Designing a minibinder against acyl-coenzyme A thioesterase 13

An exposed strand edge beside a group of helices poses a mixed chemical problem. Its backbone amides and carbonyls need hydrogen-bond partners, while the neighbouring surface mingles nonpolar, hydroxyl-bearing and charged side chains. A binder has to displace water from all of these and offer something in return. Here the site belonged to acyl-coenzyme A thioesterase 13 from Rhamnaceae, and the binder was a 74-residue miniprotein.

Target sequence: MEGQLAREANKRIENVSKGVDGTKLEALAVEGLRVVHAQKGLLRCRFLISNAVSDQRGNWYVGAITTLMDDLAAFATYSSTGLVNATVSLNISYYSTAKIQEEVDIEAKVVAEMGKLTSVVVEVKRTDNGKLIALGRQWMTSIKNQSGQ

Starting binder: GLTRREALQQLQFNALPPFDDALVEADAAGEDELMEVSIRVIDDDEEAETITFEVEVKVVGKVVSKEVYTFDLS

All structures and binding effects described here were computed, and none was measured. Each step mutated the template, meaning the best design so far, and only an improvement was carried forward. Target residues are always labelled as such, and all others belong to the binder. At the start, the binder's first helix lay against the target's helices, and its first strand paired with the target strand running from V88 to Y94.

1. D27->E left predicted binding about the same and was not kept. Neither acid made a lasting target contact from this position on the first helix, so the extra methylene apparently had nothing to reach.

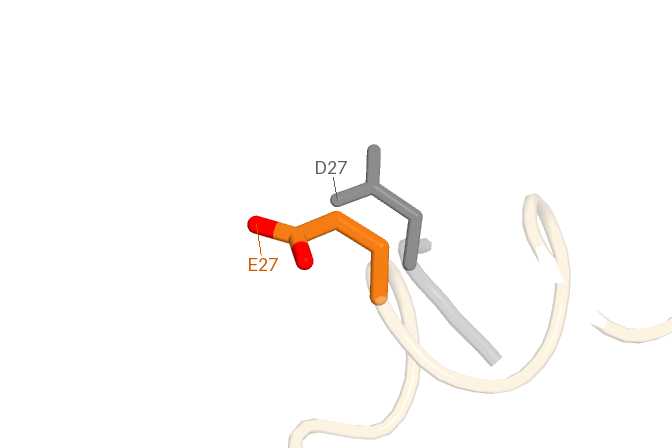
D27->E, with the old side chain gray and the new one orange; target residues, blue in close-ups, are too distant to appear here. Dashes in these pictures mark polar contacts in a single prediction; a bond that most other predictions lack is treated as absent in the text.

2. R5->H/L16->Y/L34->F/E36->D gave a poorer predicted binder. On the helix, H5 replaced a salt bridge to target D71 with a hydrogen bond to target E26, and Y16 added contact with target G63. On the strand, F34 lost side-chain contact with target Y94, and D36 switched its hydrogen bond from target N91 to S93. The lost charge pair was a plausible cost, though it was not isolated.

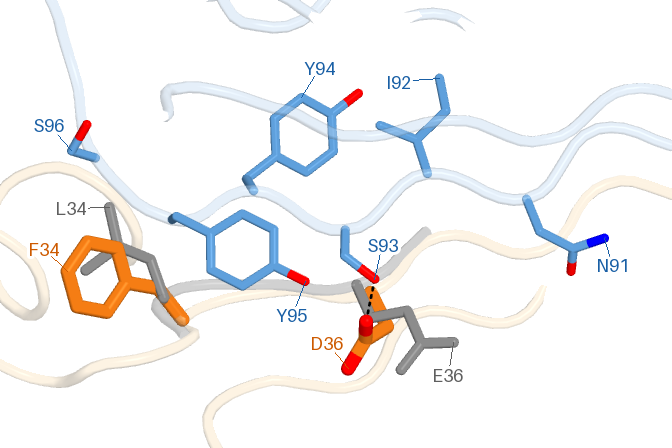
L34->F/E36->D beside target residues N91 through S96.

3. F19->Y/L34->F/E36->Q also made a poorer predicted binder. Y19, on the helix, left target I65 and Y94, met target N59 and hydrogen-bonded to the backbone of target W60. F34 retained leucine's partners, while Q36 lost the hydrogen bond to target N91. Their separate effects could not be told apart.

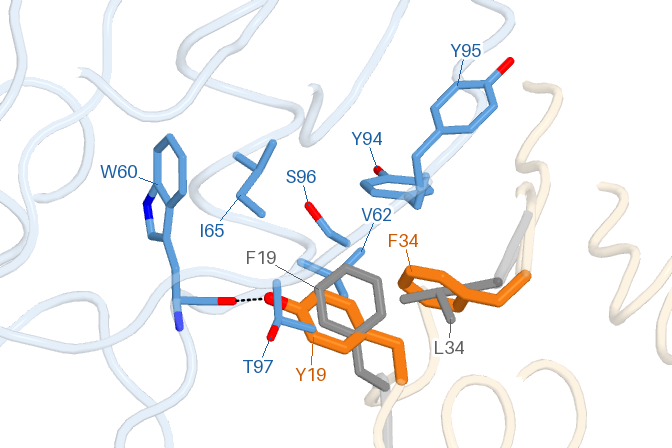
F19->Y/L34->F with target W60, V62, I65 and Y94 through T97.

4. F19->Y alone produced a better predicted binder, which became the template. Tyrosine stayed against target V62 and T97 but gave up target I65 and Y94. Elsewhere, D27 gained hydrogen bonds to the side chain and backbone of target T97, and D20 no longer sat near the like charge of target D55. The benefit may have come from these adjustments along the helix.

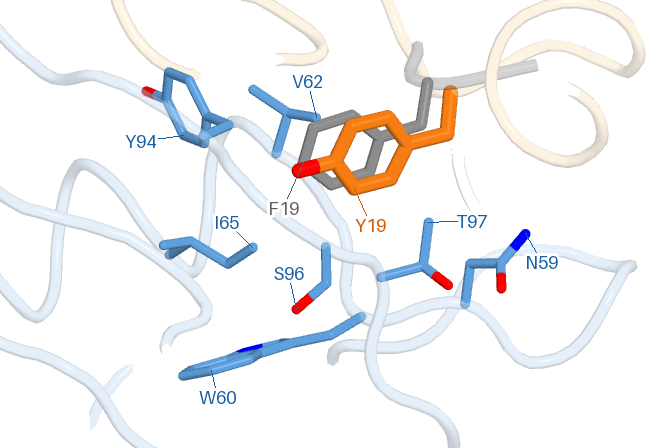
F19->Y among target N59, W60, V62, I65, Y94 and T97.

5. With R5->P/L16->I/I39->K/V41->I, the design was a far poorer predicted binder. P5 lost arginine's salt bridges to target E26 and D71, and nearby E6, L8 and Q9 also shed contacts. Proline lacks both a charge and an amide hydrogen, so it may have unsettled the start of the helix. I16 lost target V62, whereas K39 and I41 preserved the strand pairing.

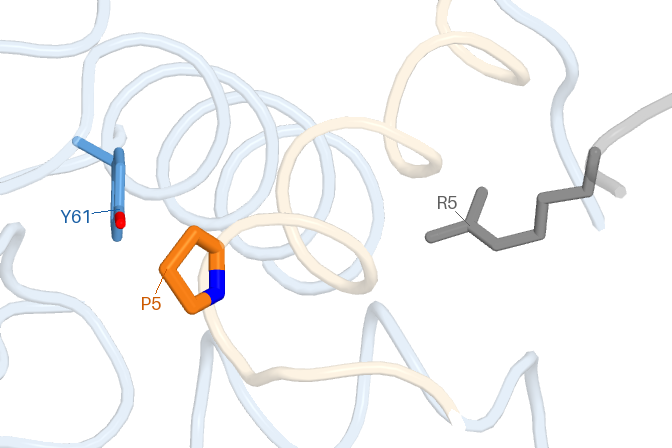
R5->P with target Y61, the old binder overlaid on the new pose.

6. D27->S/V37->A/I39->L yielded a poorer predicted binder. S27 lost the hydrogen bonds to target T97. A37 and L39 kept their backbone hydrogen bonds, but their side chains no longer rested against target Y94 and L90, respectively. This suggested that side-chain fit mattered even when the strands stayed paired.

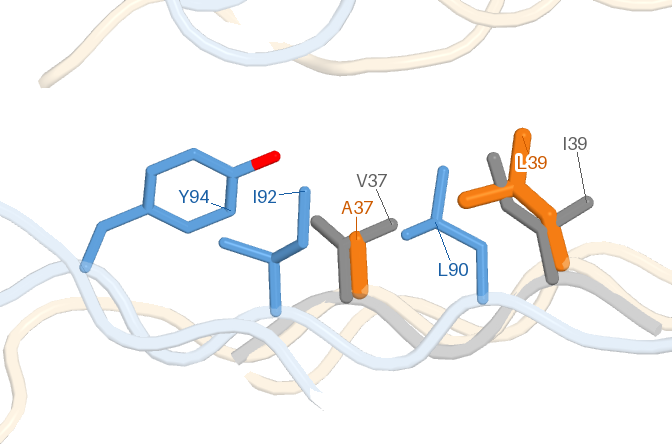
V37->A/I39->L opposite target L90, I92 and Y94.

7. L34->F by itself made the design a poorer predicted binder. The ring kept the contacts with target Y95 and S96 and added one with target Y94, but D27 lost its hold on target T97. The larger side chain may have displaced the neighbouring helix, and it may also have contributed to the results of steps 2 and 3.

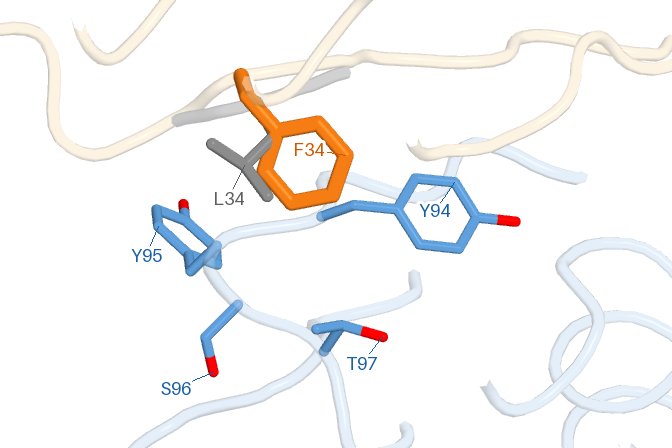
L34->F beside target Y94, Y95, S96 and T97.

8. L8->F/D32->E/V37->N resulted in a poorer predicted binder. F8 reached beyond target T87 to target D70 and L90, but Q9 and Q12 lost hydrogen bonds to target T23 and T67, respectively. Loop residue 32 still only grazed target Y95. N37 kept valine's contacts while placing a polar amide against target Y94, possibly at a cost in desolvation.

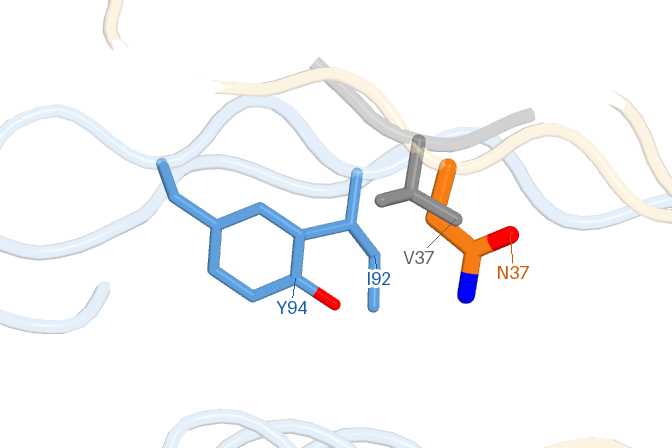
V37->N next to target I92 and Y94.

9. R4->L/D27->Y/V37->M/V41->I was a far poorer predicted binder than the template. Position 4 remained peripheral. Y27 touched target S96 but lost aspartate's hydrogen bonds to target T97. M37 and I41 stayed paired through the backbone while losing side-chain contact with target Y94 and V88, respectively. Larger nonpolar groups had not brought a closer fit.

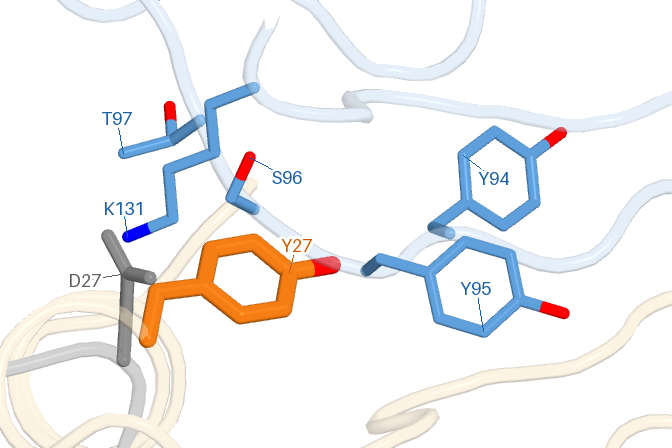
D27->Y with target Y94 through T97 and K131.

10. R5->A/D21->M/L34->V/E36->D led to a poorer predicted binder. A5 lost the salt bridges to target E26 and D71, and M21 lost that to target R57. The shorter V34 no longer reached target Y95 or S96, D36 turned from target N91 to S93, and D27 let go of target T97. Any of these losses could have contributed.

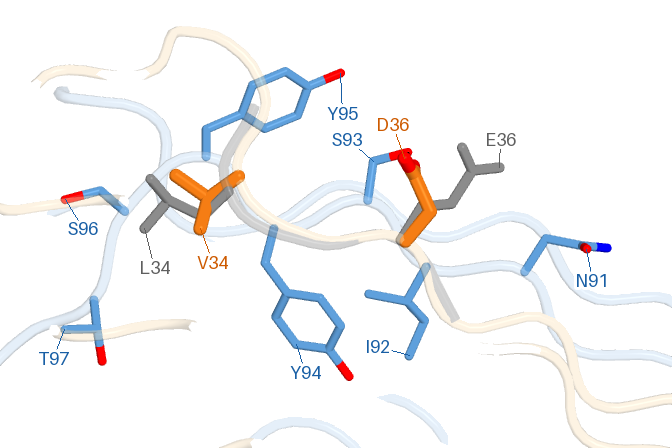
L34->V/E36->D along target residues N91 through T97.

11. Q9->T/Q10->I/Y19->F/S38->N gave a better predicted binder, and all four mutations entered the template. T9 exchanged hydrogen bonds to target T23 and E26 for a seat against target L25 and E26, while position 10 still only brushed target L25. F19 regained target Y94, N38 hydrogen-bonded to target N91, and D27 gained a salt bridge to target K131. Although this undid step 4, the accompanying mutations meant that it did not show phenylalanine to be superior to tyrosine.

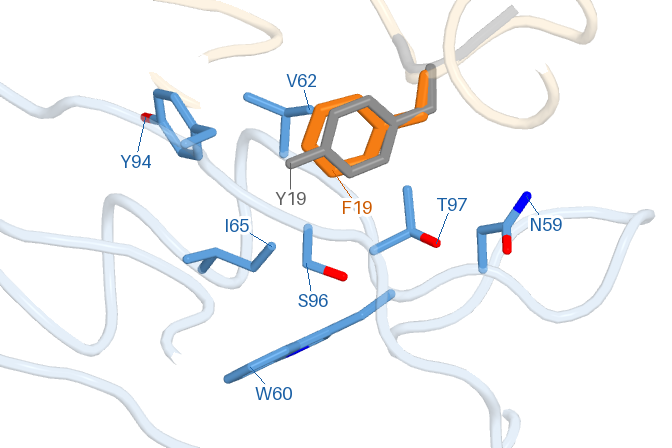
Y19->F among target N59, V62, I65, Y94 and T97.

12. T9->K/M35->V/V41->Y made a far poorer predicted binder. K9 formed salt bridges to target D70 and D71, but R5 lost target D71 and paired with target D21 instead, as though the two cations competed. V35 lost contact with target V62, and Y41 kept valine's contacts with target V88. New salt bridges were thus no guarantee of a net gain.

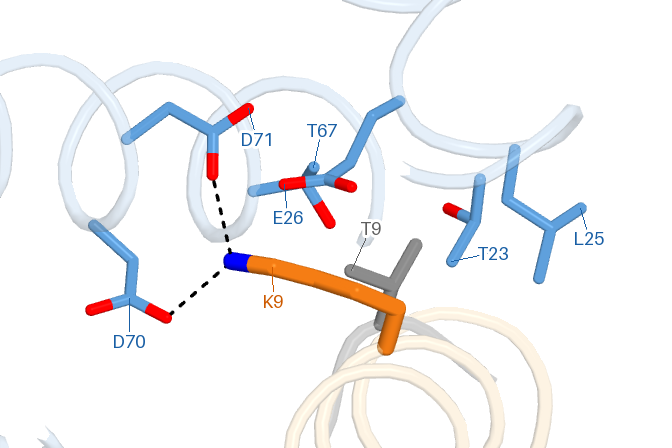
T9->K with target L25, E26, T67, D70 and D71.

13. T9->L/F13->N/P18->F was neither a better nor a poorer predicted binder, so the template stood. F13 had covered target L25, A29, G63, A64 and T67, whereas N13 kept target L25 and hydrogen-bonded to target T67. L9 reached target T23 and T67, and F18 made no lasting contact. The new hydrogen bond and the leucine may have offset the missing ring.

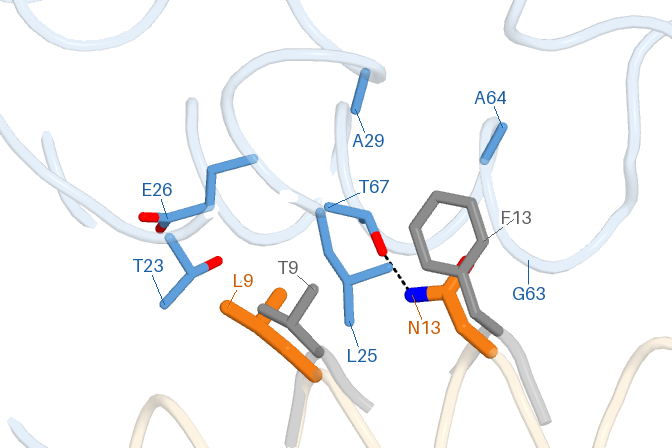
T9->L/F13->N with target T23, L25, E26, A29, G63, A64 and T67.

14. F19->N on its own produced a poorer predicted binder. Phenylalanine had lain against target V62, Y94 and T97, and asparagine found no steady partner. Since both phenylalanine and tyrosine had served here, an aromatic ring probably helped, either by covering the target or by supporting the binder's own structure.

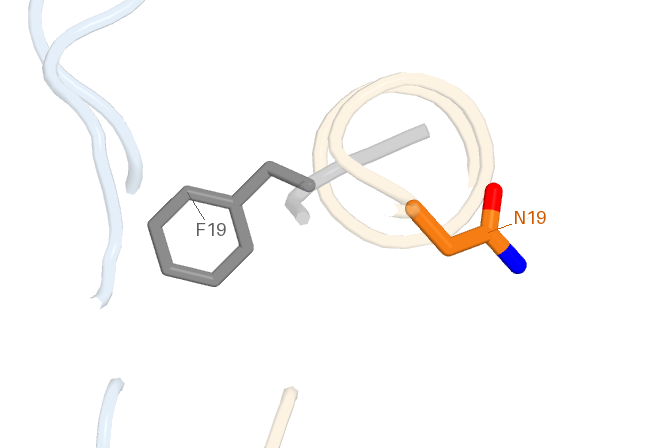
F19->N with the old binder overlaid on the new pose and no target residue near enough to draw.

15. After I10->A/F13->A/V37->N/R40->V, the design was a far poorer predicted binder. A13 kept only a faint touch on target L25 and, unlike asparagine, had no side-chain hydrogen bond to offer in exchange. A10 lost a marginal contact, V40 drew back from target S89, and N37 again set an amide against target Y94. Positions 13 and 37 were likely contributors, though neither was changed alone.

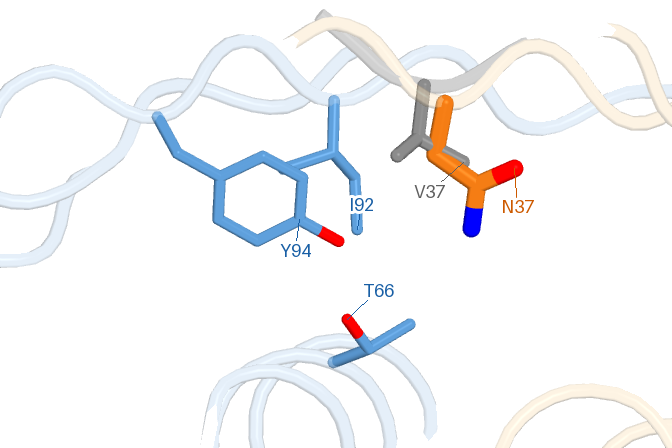
V37->N near target T66, I92 and Y94.

16. P17->A/V68->E/L73->I delivered a better predicted binder and became the template. None of the new residues held a target contact, and of the old ones only P17 had skimmed target V62. Elsewhere, L16 gained target G63, and D20 met target Y61 and hydrogen-bonded to the backbone of target V62, while F19 lost its target contacts. Removing a mid-helix proline may have let the helix settle differently, but the contacts did not reveal which mutation helped.

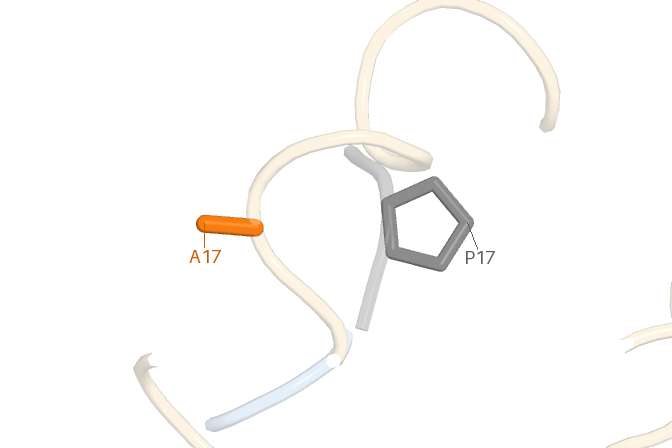
P17->A with the old binder superimposed on the new pose and no target residue in range.

17. D27->N gave a comparable predicted binder and was not adopted. Asparagine still touched and hydrogen-bonded to target T97, though the bond to its backbone disappeared. A negative charge therefore seemed unnecessary here.

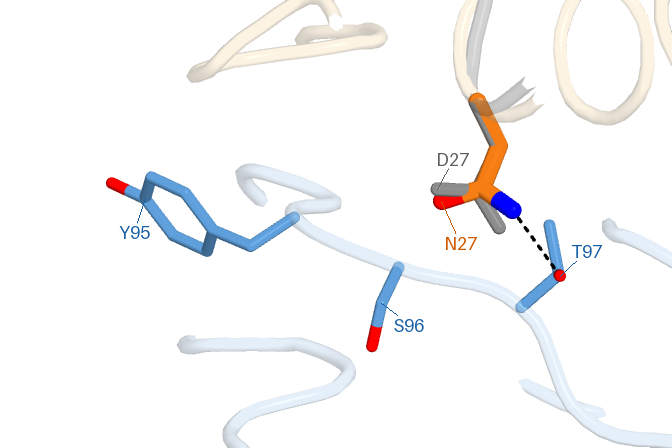
D27->N beside target Y95, S96 and T97.

18. F13->Q/D21->M/L23->V/R40->Y changed predicted binding little, leaving the template in place. Q13 covered less surface but hydrogen-bonded to target T67 and the backbone of target G63, again suggesting polar compensation for the ring. M21 shed both an attraction to target R57 and a repulsion from target D55. V23 kept target V62 but lost target Y94 and T97, and Y40 lay against target S89 as arginine had.

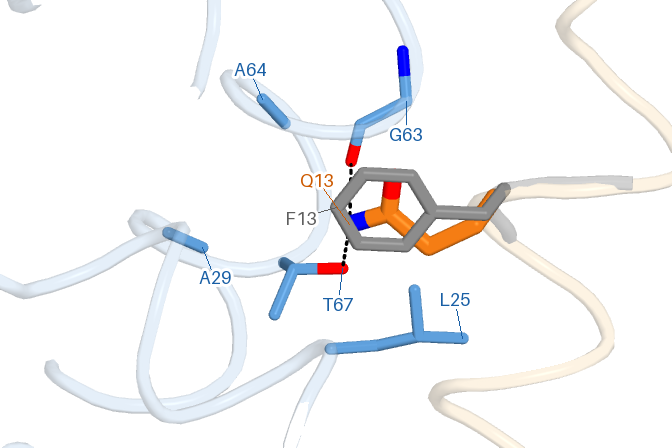
F13->Q facing target L25, A29, G63, A64 and T67.

19. Q12->S/D21->W/E36->Q was about as good a predicted binder as the template and was not retained. S12 stayed against target T66 but lost the hydrogen bond to target T67. W21 dropped aspartate's opposing charge interactions, and Q36 kept touching target N91 while hydrogen-bonding to target S93 instead. These effects were either small or cancelled one another.

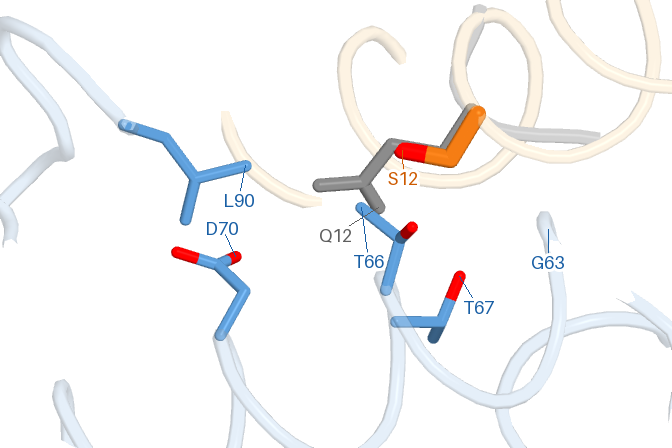
Q12->S with target G63, T66, T67, D70 and L90.

The best design came from step 16. It carried Q9->T/Q10->I/P17->A/S38->N/V68->E/L73->I and was a far better predicted binder than the starting design, with a confidently modelled interface.

Final binder: GLTRREALTILQFNALAPFDDALVEADAAGEDELMEVNIRVIDDDEEAETITFEVEVKVVGKVVSKEEYTFDIS

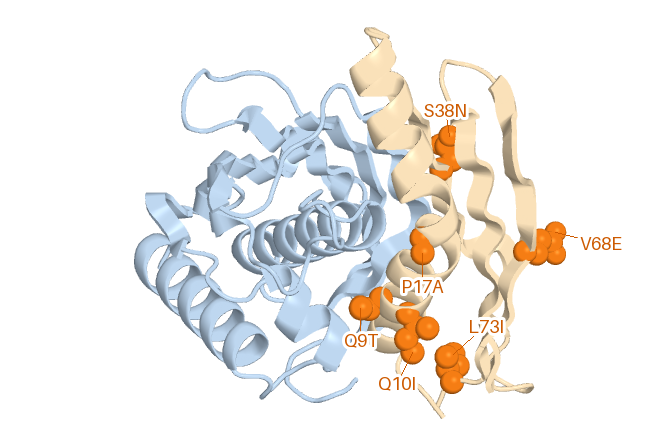
The final complex, with the target pale blue, the binder pale orange and side chains that differ from the start as orange spheres.

The predictions favored a binder strand whose positions 34, 35, 37, 39 and 41 paired with the backbone of target Y94, I92, L90 and V88. Its nonpolar side chains did best at moderate size, with leucine preferred to phenylalanine at 34, alongside M35, V37, I39 and V41. Every step that replaced one of these lowered predicted binding, although only position 34 was tested alone. At 36, glutamate or glutamine reached target N91, while the shorter aspartate appeared only in poorer predicted binders.

On the helix, the predictions favored R5 paired with target D71, a compact T9, and leucines at 16 and 23 against target V62. Position 13 suited either phenylalanine or an amide able to hydrogen-bond to target T67. Position 19 suited an aromatic ring, even though it lacked steady target contact in the final model, and position 27 suited aspartate or asparagine bonded to target T97. The changes to avoid, mostly inferred from combined mutations, were proline in this helix, loss of R5 or a competing cation at 9, alanine at 13, asparagine at 19, and a smaller, longer or polar replacement for V37.